# Refining a minibinder against integration host factor

A phenylalanine on a strand of integration host factor, a bacterial DNA-bending protein, lies against both the first and third helices of a 94-residue minibinder. All structures here, and all verdicts on whether a change helps binding, are computed rather than measured.

Target sequence: MRKPELAAVIADKADLTKEKANQVLNAILDSITGALDKDTVTLVGFGTFEKRHRGARTGKNPQTGEPVKIKASNTVAFKPGKNLRDEVNEAKKAAKPAKKGK

Starting binder: SMFMSKEMLEAMLRVFLAIIEEFKKAPEIKEAGEALEKKAEKILKKVEEKELSKKELRELYIEAGELFAEILENYIEYKEVEKERKKKKKKKNH

Co-folded model of the target and the binder:
Amino acid sequence: MRKPELAAVIADKADLTKEKANQVLNAILDSITGALDKDTVTLVGFGTFEKRHRGARTGKNPQTGEPVKIKASNTVAFKPGKNLRDEVNEAKKAAKPAKKGK
Amino acid sequence: SMFMSKEMLEAMLRVFLAIIEEFKKAPEIKEAGEALEKKAEKILKKVEEKELSKKELRELYIEAGELFAEILENYIEYKEVEKERKKKKKKKNH
């Protein structure tokens, strides 16, 4: 039931080895995460990704109540673009239906 | 790359699963990778249903985008862990 690995699909479609397809995937990931260090990354028609840095802080151990140092971390947020978030008040627009059979 | 089809979403999720499989090899993020895998498989099952409304498809794309954000987040951590291992190796060799 497992589908073929994506690398194998890319290799077949682009006439590449599986190893080369994996290198391409890693290059794409490096490019996106590298760009996130300096700016947001927007995929037109999809949405925007933003890297956020959370600094180190002190929390509490929930079992003992003792202070616990929480390590600094990076998070990535996704903001859906207009095309994906265009669900605003579809119920309110039911009286004038937007047909989906385009 | 201007349209968001059911087929494109399936392809995206299969890419995500391939990336996650590589993450799971690093012990520091294996548990997170397993959680990401379950999320991706859940979305993929929904996408493979025969009848999805336009709204349902958009909602699944939003879920996929949020999942990809988590994937990027873990990829950043993976590269940081890899960099730390290289630094330790250099100090040990010297």

That phenylalanine is target Phe46, contacted by binder Met12 and Tyr61. Each variant alters the binder and is compared with the parent, the best design so far.

1. E66Q is predicted to leave binding about the same. On helix 3, Glu66 rests against target Phe78, which glutamine only grazes. Neither the charge nor that contact seems critical, and the starting design remains the parent.

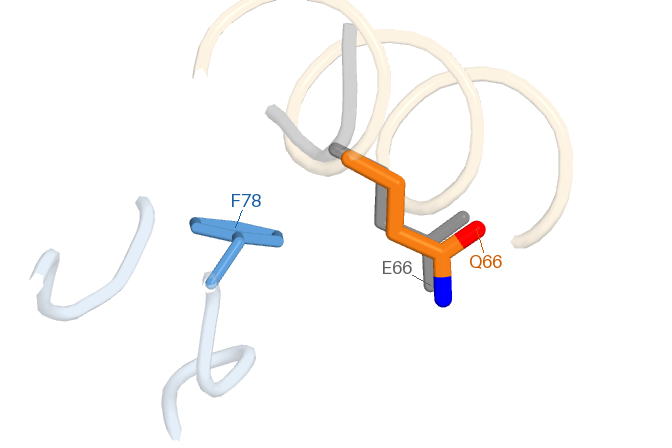
E66Q beside target Phe78, with the old side chain gray, the new one orange and target residues blue. Dashes in these pictures mark polar contacts in a single prediction; the text goes by what most predictions agree on, which may be fewer bonds.

2. I62L is expected to reduce affinity. Ile62 on helix 3 sits against target Pro80 and Leu84, whereas the leucine variant cannot be placed reliably. Both side chains are hydrophobic and equal in size, so branching probably matters. Isoleucine stays.

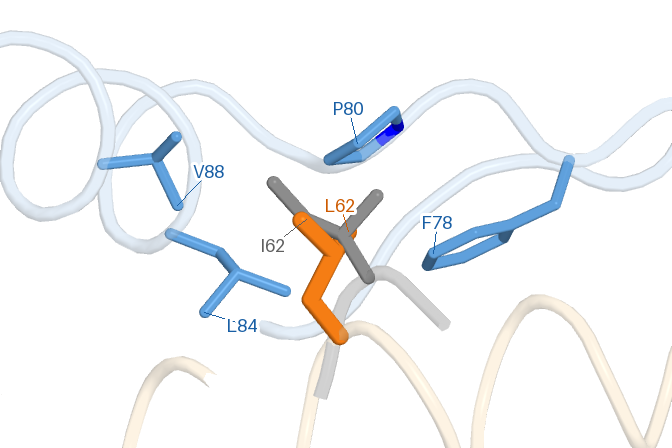
I62L with target Phe78, Pro80, Leu84 and Val88.

3. L72K+E80Q is computed to be highly unfavorable. In the parent's helix 3, Leu72 nestles among target Ile32, Thr33, Phe49 and Val76, and Glu80 hydrogen-bonds to target Asn74. The variant has no dependable binding mode and is dropped. Burying a charge in that greasy patch is the likely problem, although the changes are not separated.

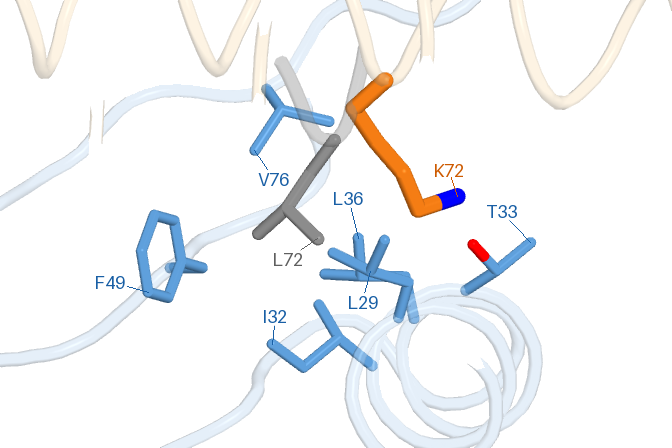
L72K among target Ile32, Thr33, Phe49 and Val76.

4. R58A is predicted to strengthen binding. Arg58 on helix 3 lies against target Leu84 and Asp86. Alanine meets target Glu87 instead, and binder Lys55 gains contact with target Val88. A shorter side chain may let the helices settle together more comfortably. This variant becomes the parent.

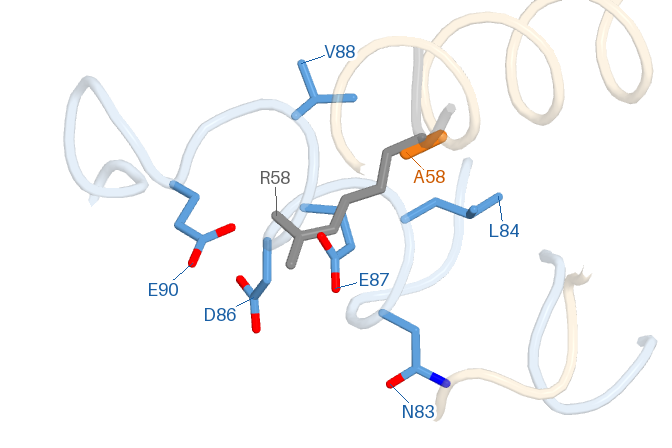
R58A near target Leu84, Asp86, Glu87 and Val88.

5. E37V+G65I is expected to hurt severely. Glu37 on helix 2 only brushes target Lys3, while Gly65 on helix 3 lightly touches target Phe46, Phe49 and Phe78. With both replaced, the binder's placement becomes uncertain, plausibly because isoleucine has no room against those rings. The parent stands.

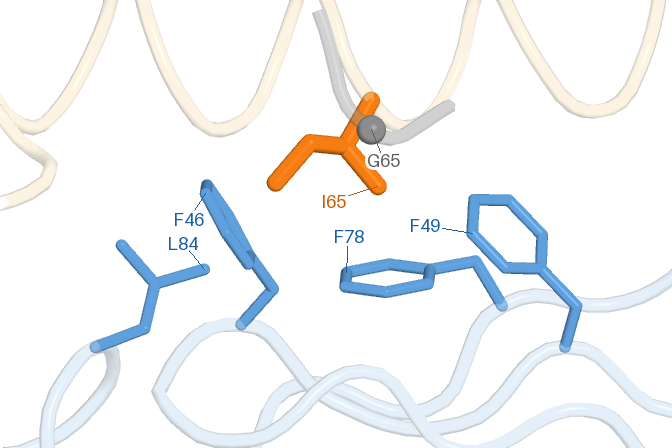
G65I facing target Phe46, Phe49, Phe78 and Leu84.

6. E21R+Y75G is predicted to weaken binding. Position 21 on helix 1 loses a faint contact with target Lys3. On helix 3, Tyr75 covers target Leu29 and hydrogen-bonds to target Asp30, and glycine does neither. The binder shifts, and its Phe3 meets target Phe46. Losing the tyrosine is probably the greater cost, and neither change is kept.

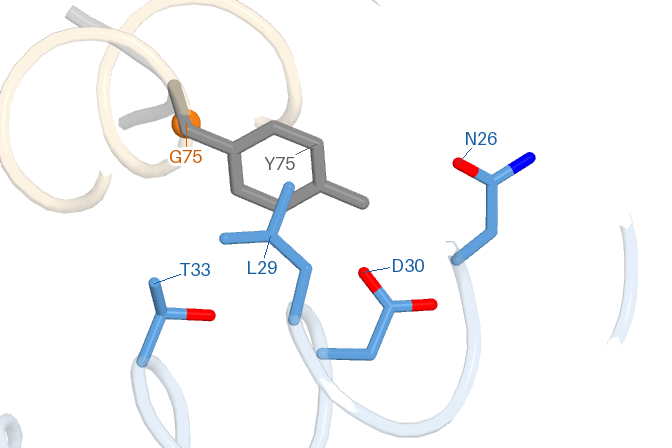
Y75G with target Asn26, Leu29, Asp30 and Thr33.

7. With K55R+E73K, both on helix 3, expected affinity is essentially unchanged. Arg55 preserves the contact with target Val88. Lys73 still lies along target Thr75 and Val76 but lacks glutamate's hydrogen bond to the Val76 backbone. That bond may be dispensable, unless the changes offset each other. The parent is retained.

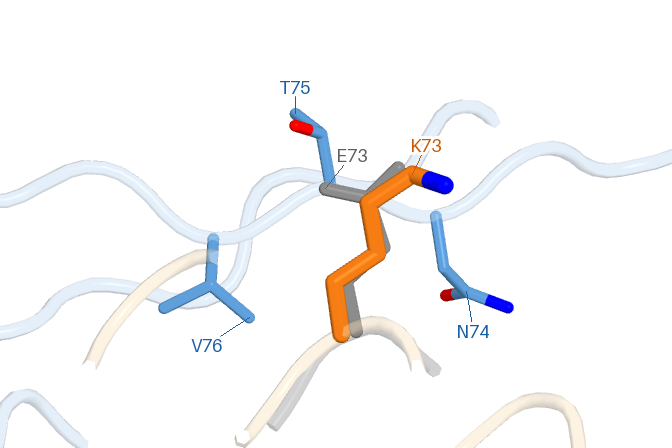
E73K beside target Asn74, Thr75 and Val76.

8. A18M+E22M is expected to enhance affinity. On helix 1, Ala18 touches target Leu6, and methionine extends that reach to target Ala7 and Leu25. Met22 leans on target Asn26, where glutamate had no stable partner. Long, flexible, nonpolar side chains appear to fill unused space, and both pass into the new parent.

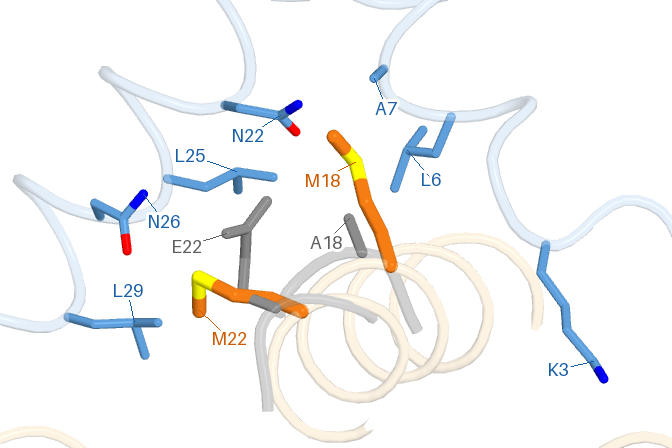
A18M+E22M with target Leu6, Ala7, Leu25 and Asn26.

9. M4H+K25E is computed to be favorable. In the binder's N-terminal loop, position 4 trades a glancing contact with target Gly45 for equally light ones with target Asn83 and Glu87, while binder Phe3 settles onto target Phe46. On helix 1, Glu25 forms a salt bridge with target Lys18, where lysine had no lasting contact. Charge pairing is a plausible explanation, but neither change is tested alone. Both are carried forward.

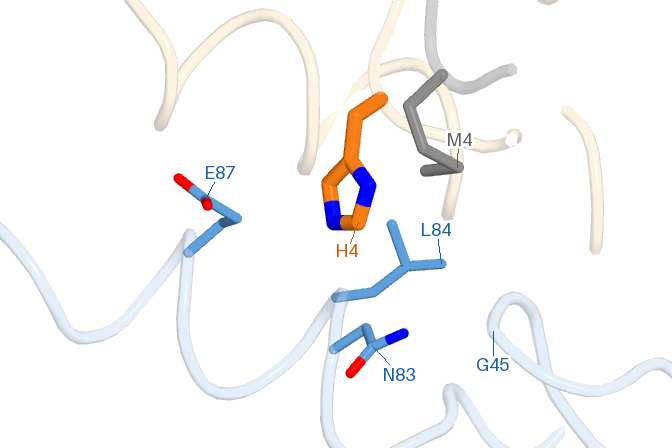
M4H near target Gly45, Asn83, Leu84 and Glu87.

10. K55E+L72F is predicted to diminish binding sharply. Glu55 keeps target Val88 and adds Ala91, Phe72 adds target Leu29 and Thr33, and binder His4 hydrogen-bonds to target Glu87. However, the binder's Glu25 salt bridge breaks, and its Met22 and Phe68 leave target Asn22 and Ile32, respectively. The larger ring may disturb the surrounding fit. The pair is discarded.

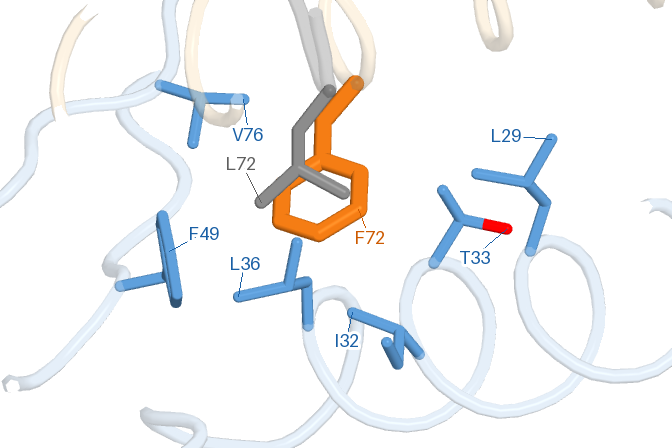
L72F among target Leu29, Ile32, Thr33, Phe49 and Val76.

11. I62E is expected to reduce affinity greatly. Glutamate still lies against target Pro80 and Leu84, but probably pays heavily for shedding water on that nonpolar surface. Binder Lys55 also loses target Val88. New hydrogen bonds from binder His4 to target Glu87 and the Gly45 backbone do not compensate, so Ile62 remains.

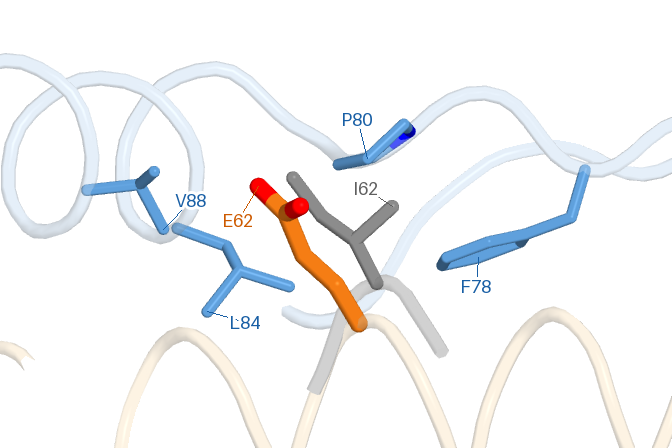
I62E with target Phe78, Pro80, Leu84 and Val88.

12. G65K is computed to be strongly unfavorable. Glycine skims target Phe46, Phe49 and Phe78, whereas lysine leaves no trustworthy model of the complex. This lone change shows that position 65 is sensitive, probably to bulk, charge or both. Glycine is kept.

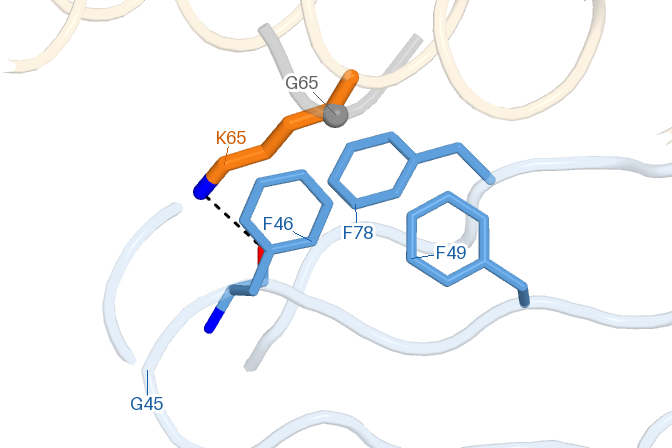
G65K facing target Gly45, Phe46, Phe49 and Phe78.

13. F3Y+G65D is predicted to weaken binding drastically. The parent's Phe3 rests on target Gly45 and Phe46, but the variant cannot be positioned with confidence and is set aside. The tyrosine's role is unresolved. Still, variants with nonpolar, positive and negative residues at position 65 all fare poorly, suggesting a lack of space.

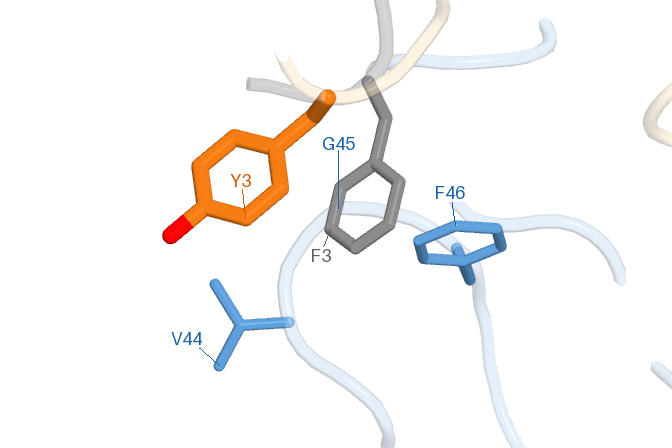
F3Y beside target Val44, Gly45 and Phe46.

14. K55V+A69W is expected to hurt badly. In the parent, Lys55 meets target Val88, and Ala69 on helix 3 fits against target Phe49 and Val76. No reliable arrangement emerges for the variant, so it is dropped. Tryptophan probably overfills alanine's place, though valine may contribute.

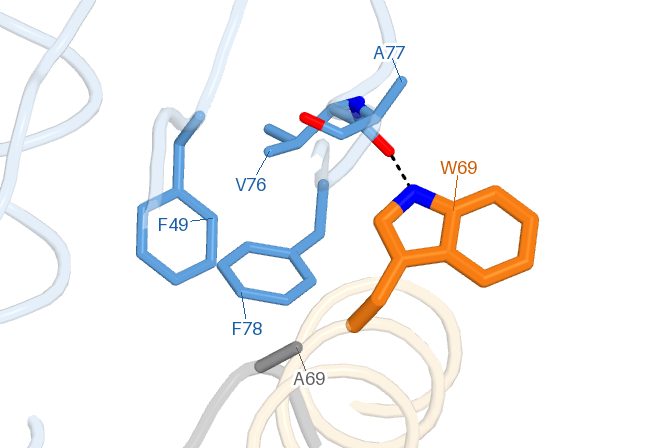
A69W with target Phe49, Val76, Ala77 and Phe78.

15. For L72F+E77L, the computed effect is very unfavorable. Position 77 on helix 3 has no consistent target partner before or after. Phe72 adds target Thr33 and Leu36, and binder Ala69 gains target Ala77, but binder Met22 and Phe68 lose target Asn26 and Ile32, respectively. Both Phe72 variants thus disturb the same binder residues, which suggests crowding. The parent stays.

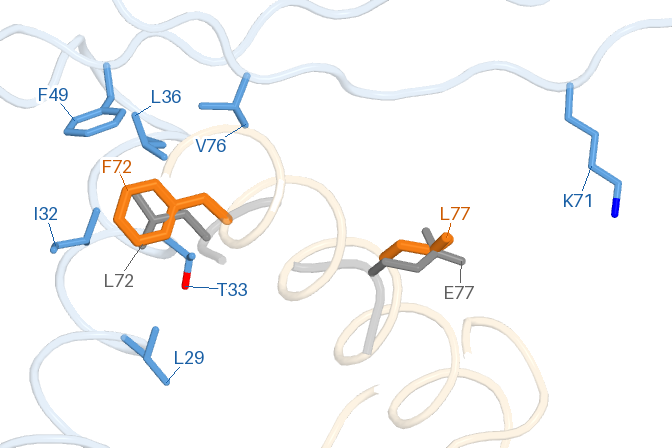
L72F+E77L with target Ile32, Thr33, Leu36, Phe49, Lys71 and Val76.

16. K54A+A58E is predicted to diminish binding greatly. On helix 3, Ala54 gives up lysine's light touch on target Glu87, and position 58 moves from that residue to target Val88. Binder Phe3 and Lys55 lose target Phe46 and Val88, respectively, and binder Glu73 loses its hydrogen bond. Added bulk and a more negative charge near target Glu87 could both be responsible. Neither change is adopted.

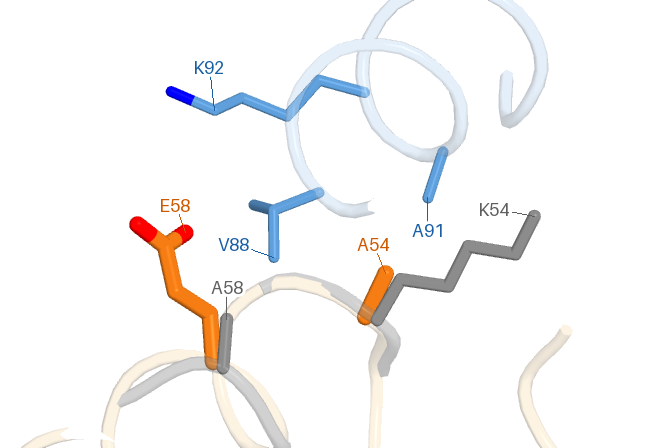
K54A+A58E near target Val88, Ala91 and Lys92, with the old binder overlaid on the new pose.

17. S1Y+K55Q is expected to reduce affinity steeply. At the binder's N-terminus, Ser1 grazes target Val44, Gly45 and Asn83, while tyrosine finds no steady partner. Gln55 contacts target Ala91 in place of Val88. These modest differences do not explain so large an effect. The parent is retained.

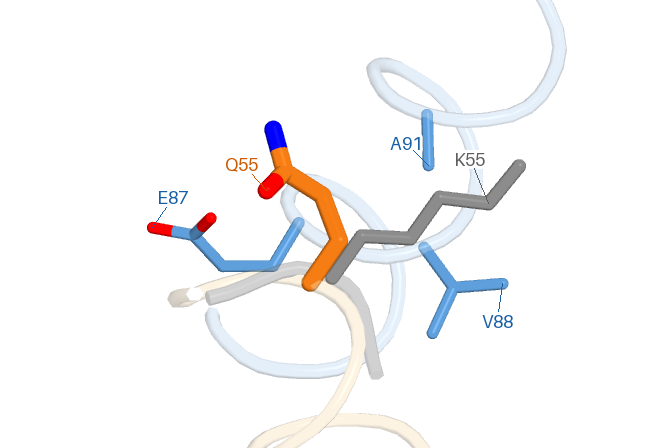
K55Q beside target Glu87, Val88 and Ala91.

The best design overall is variant 9, which carries M4H+A18M+E22M+K25E+R58A. It is predicted to bind far better than the starting design, and its interface is modelled with confidence.

Final binder: SMFHSKEMLEAMLRVFLMIIEMFKEAPEIKEAGEALEKKAEKILKKVEEKELSKKELAELYIEAGELFAEILENYIEYKEVEKERKKKKKKKNH

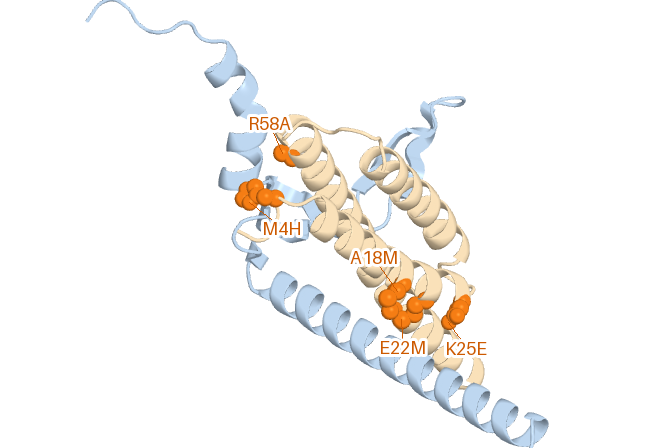
The final complex, with the target pale blue, the binder pale orange and side chains that differ from the start as orange spheres.

For this target, the predictions favor a closely fitted, hydrophobic face on helix 3. Binder Tyr61 and Ile62 cover target Phe46, Pro80 and Leu84, while binder Phe68 and Leu72 cover target Ile32, Phe49 and Val76. Binder Tyr75 adds a ring against target Leu29 and hydrogen bonds to target Asn26 and Asp30. Among these large side chains, small ones are preferred: alanine at 58, glycine at 65 and probably alanine at 69.

Around that core, the predictions favor binder methionines at 18 and 22 near target Leu25, an acidic residue at binder position 25 opposite target Lys18, and probably a long basic side chain at 55 against target Val88. Binder Phe3 and Met12 supply nonpolar cover for target Phe46, and binder positions 66 and 73 appear to tolerate other polar residues. The predictions argue against charge at 62 or 72, altered branching at 62, added bulk at 65, 69 or 72, and removal of the ring at 75, although several of these lessons rest on paired changes.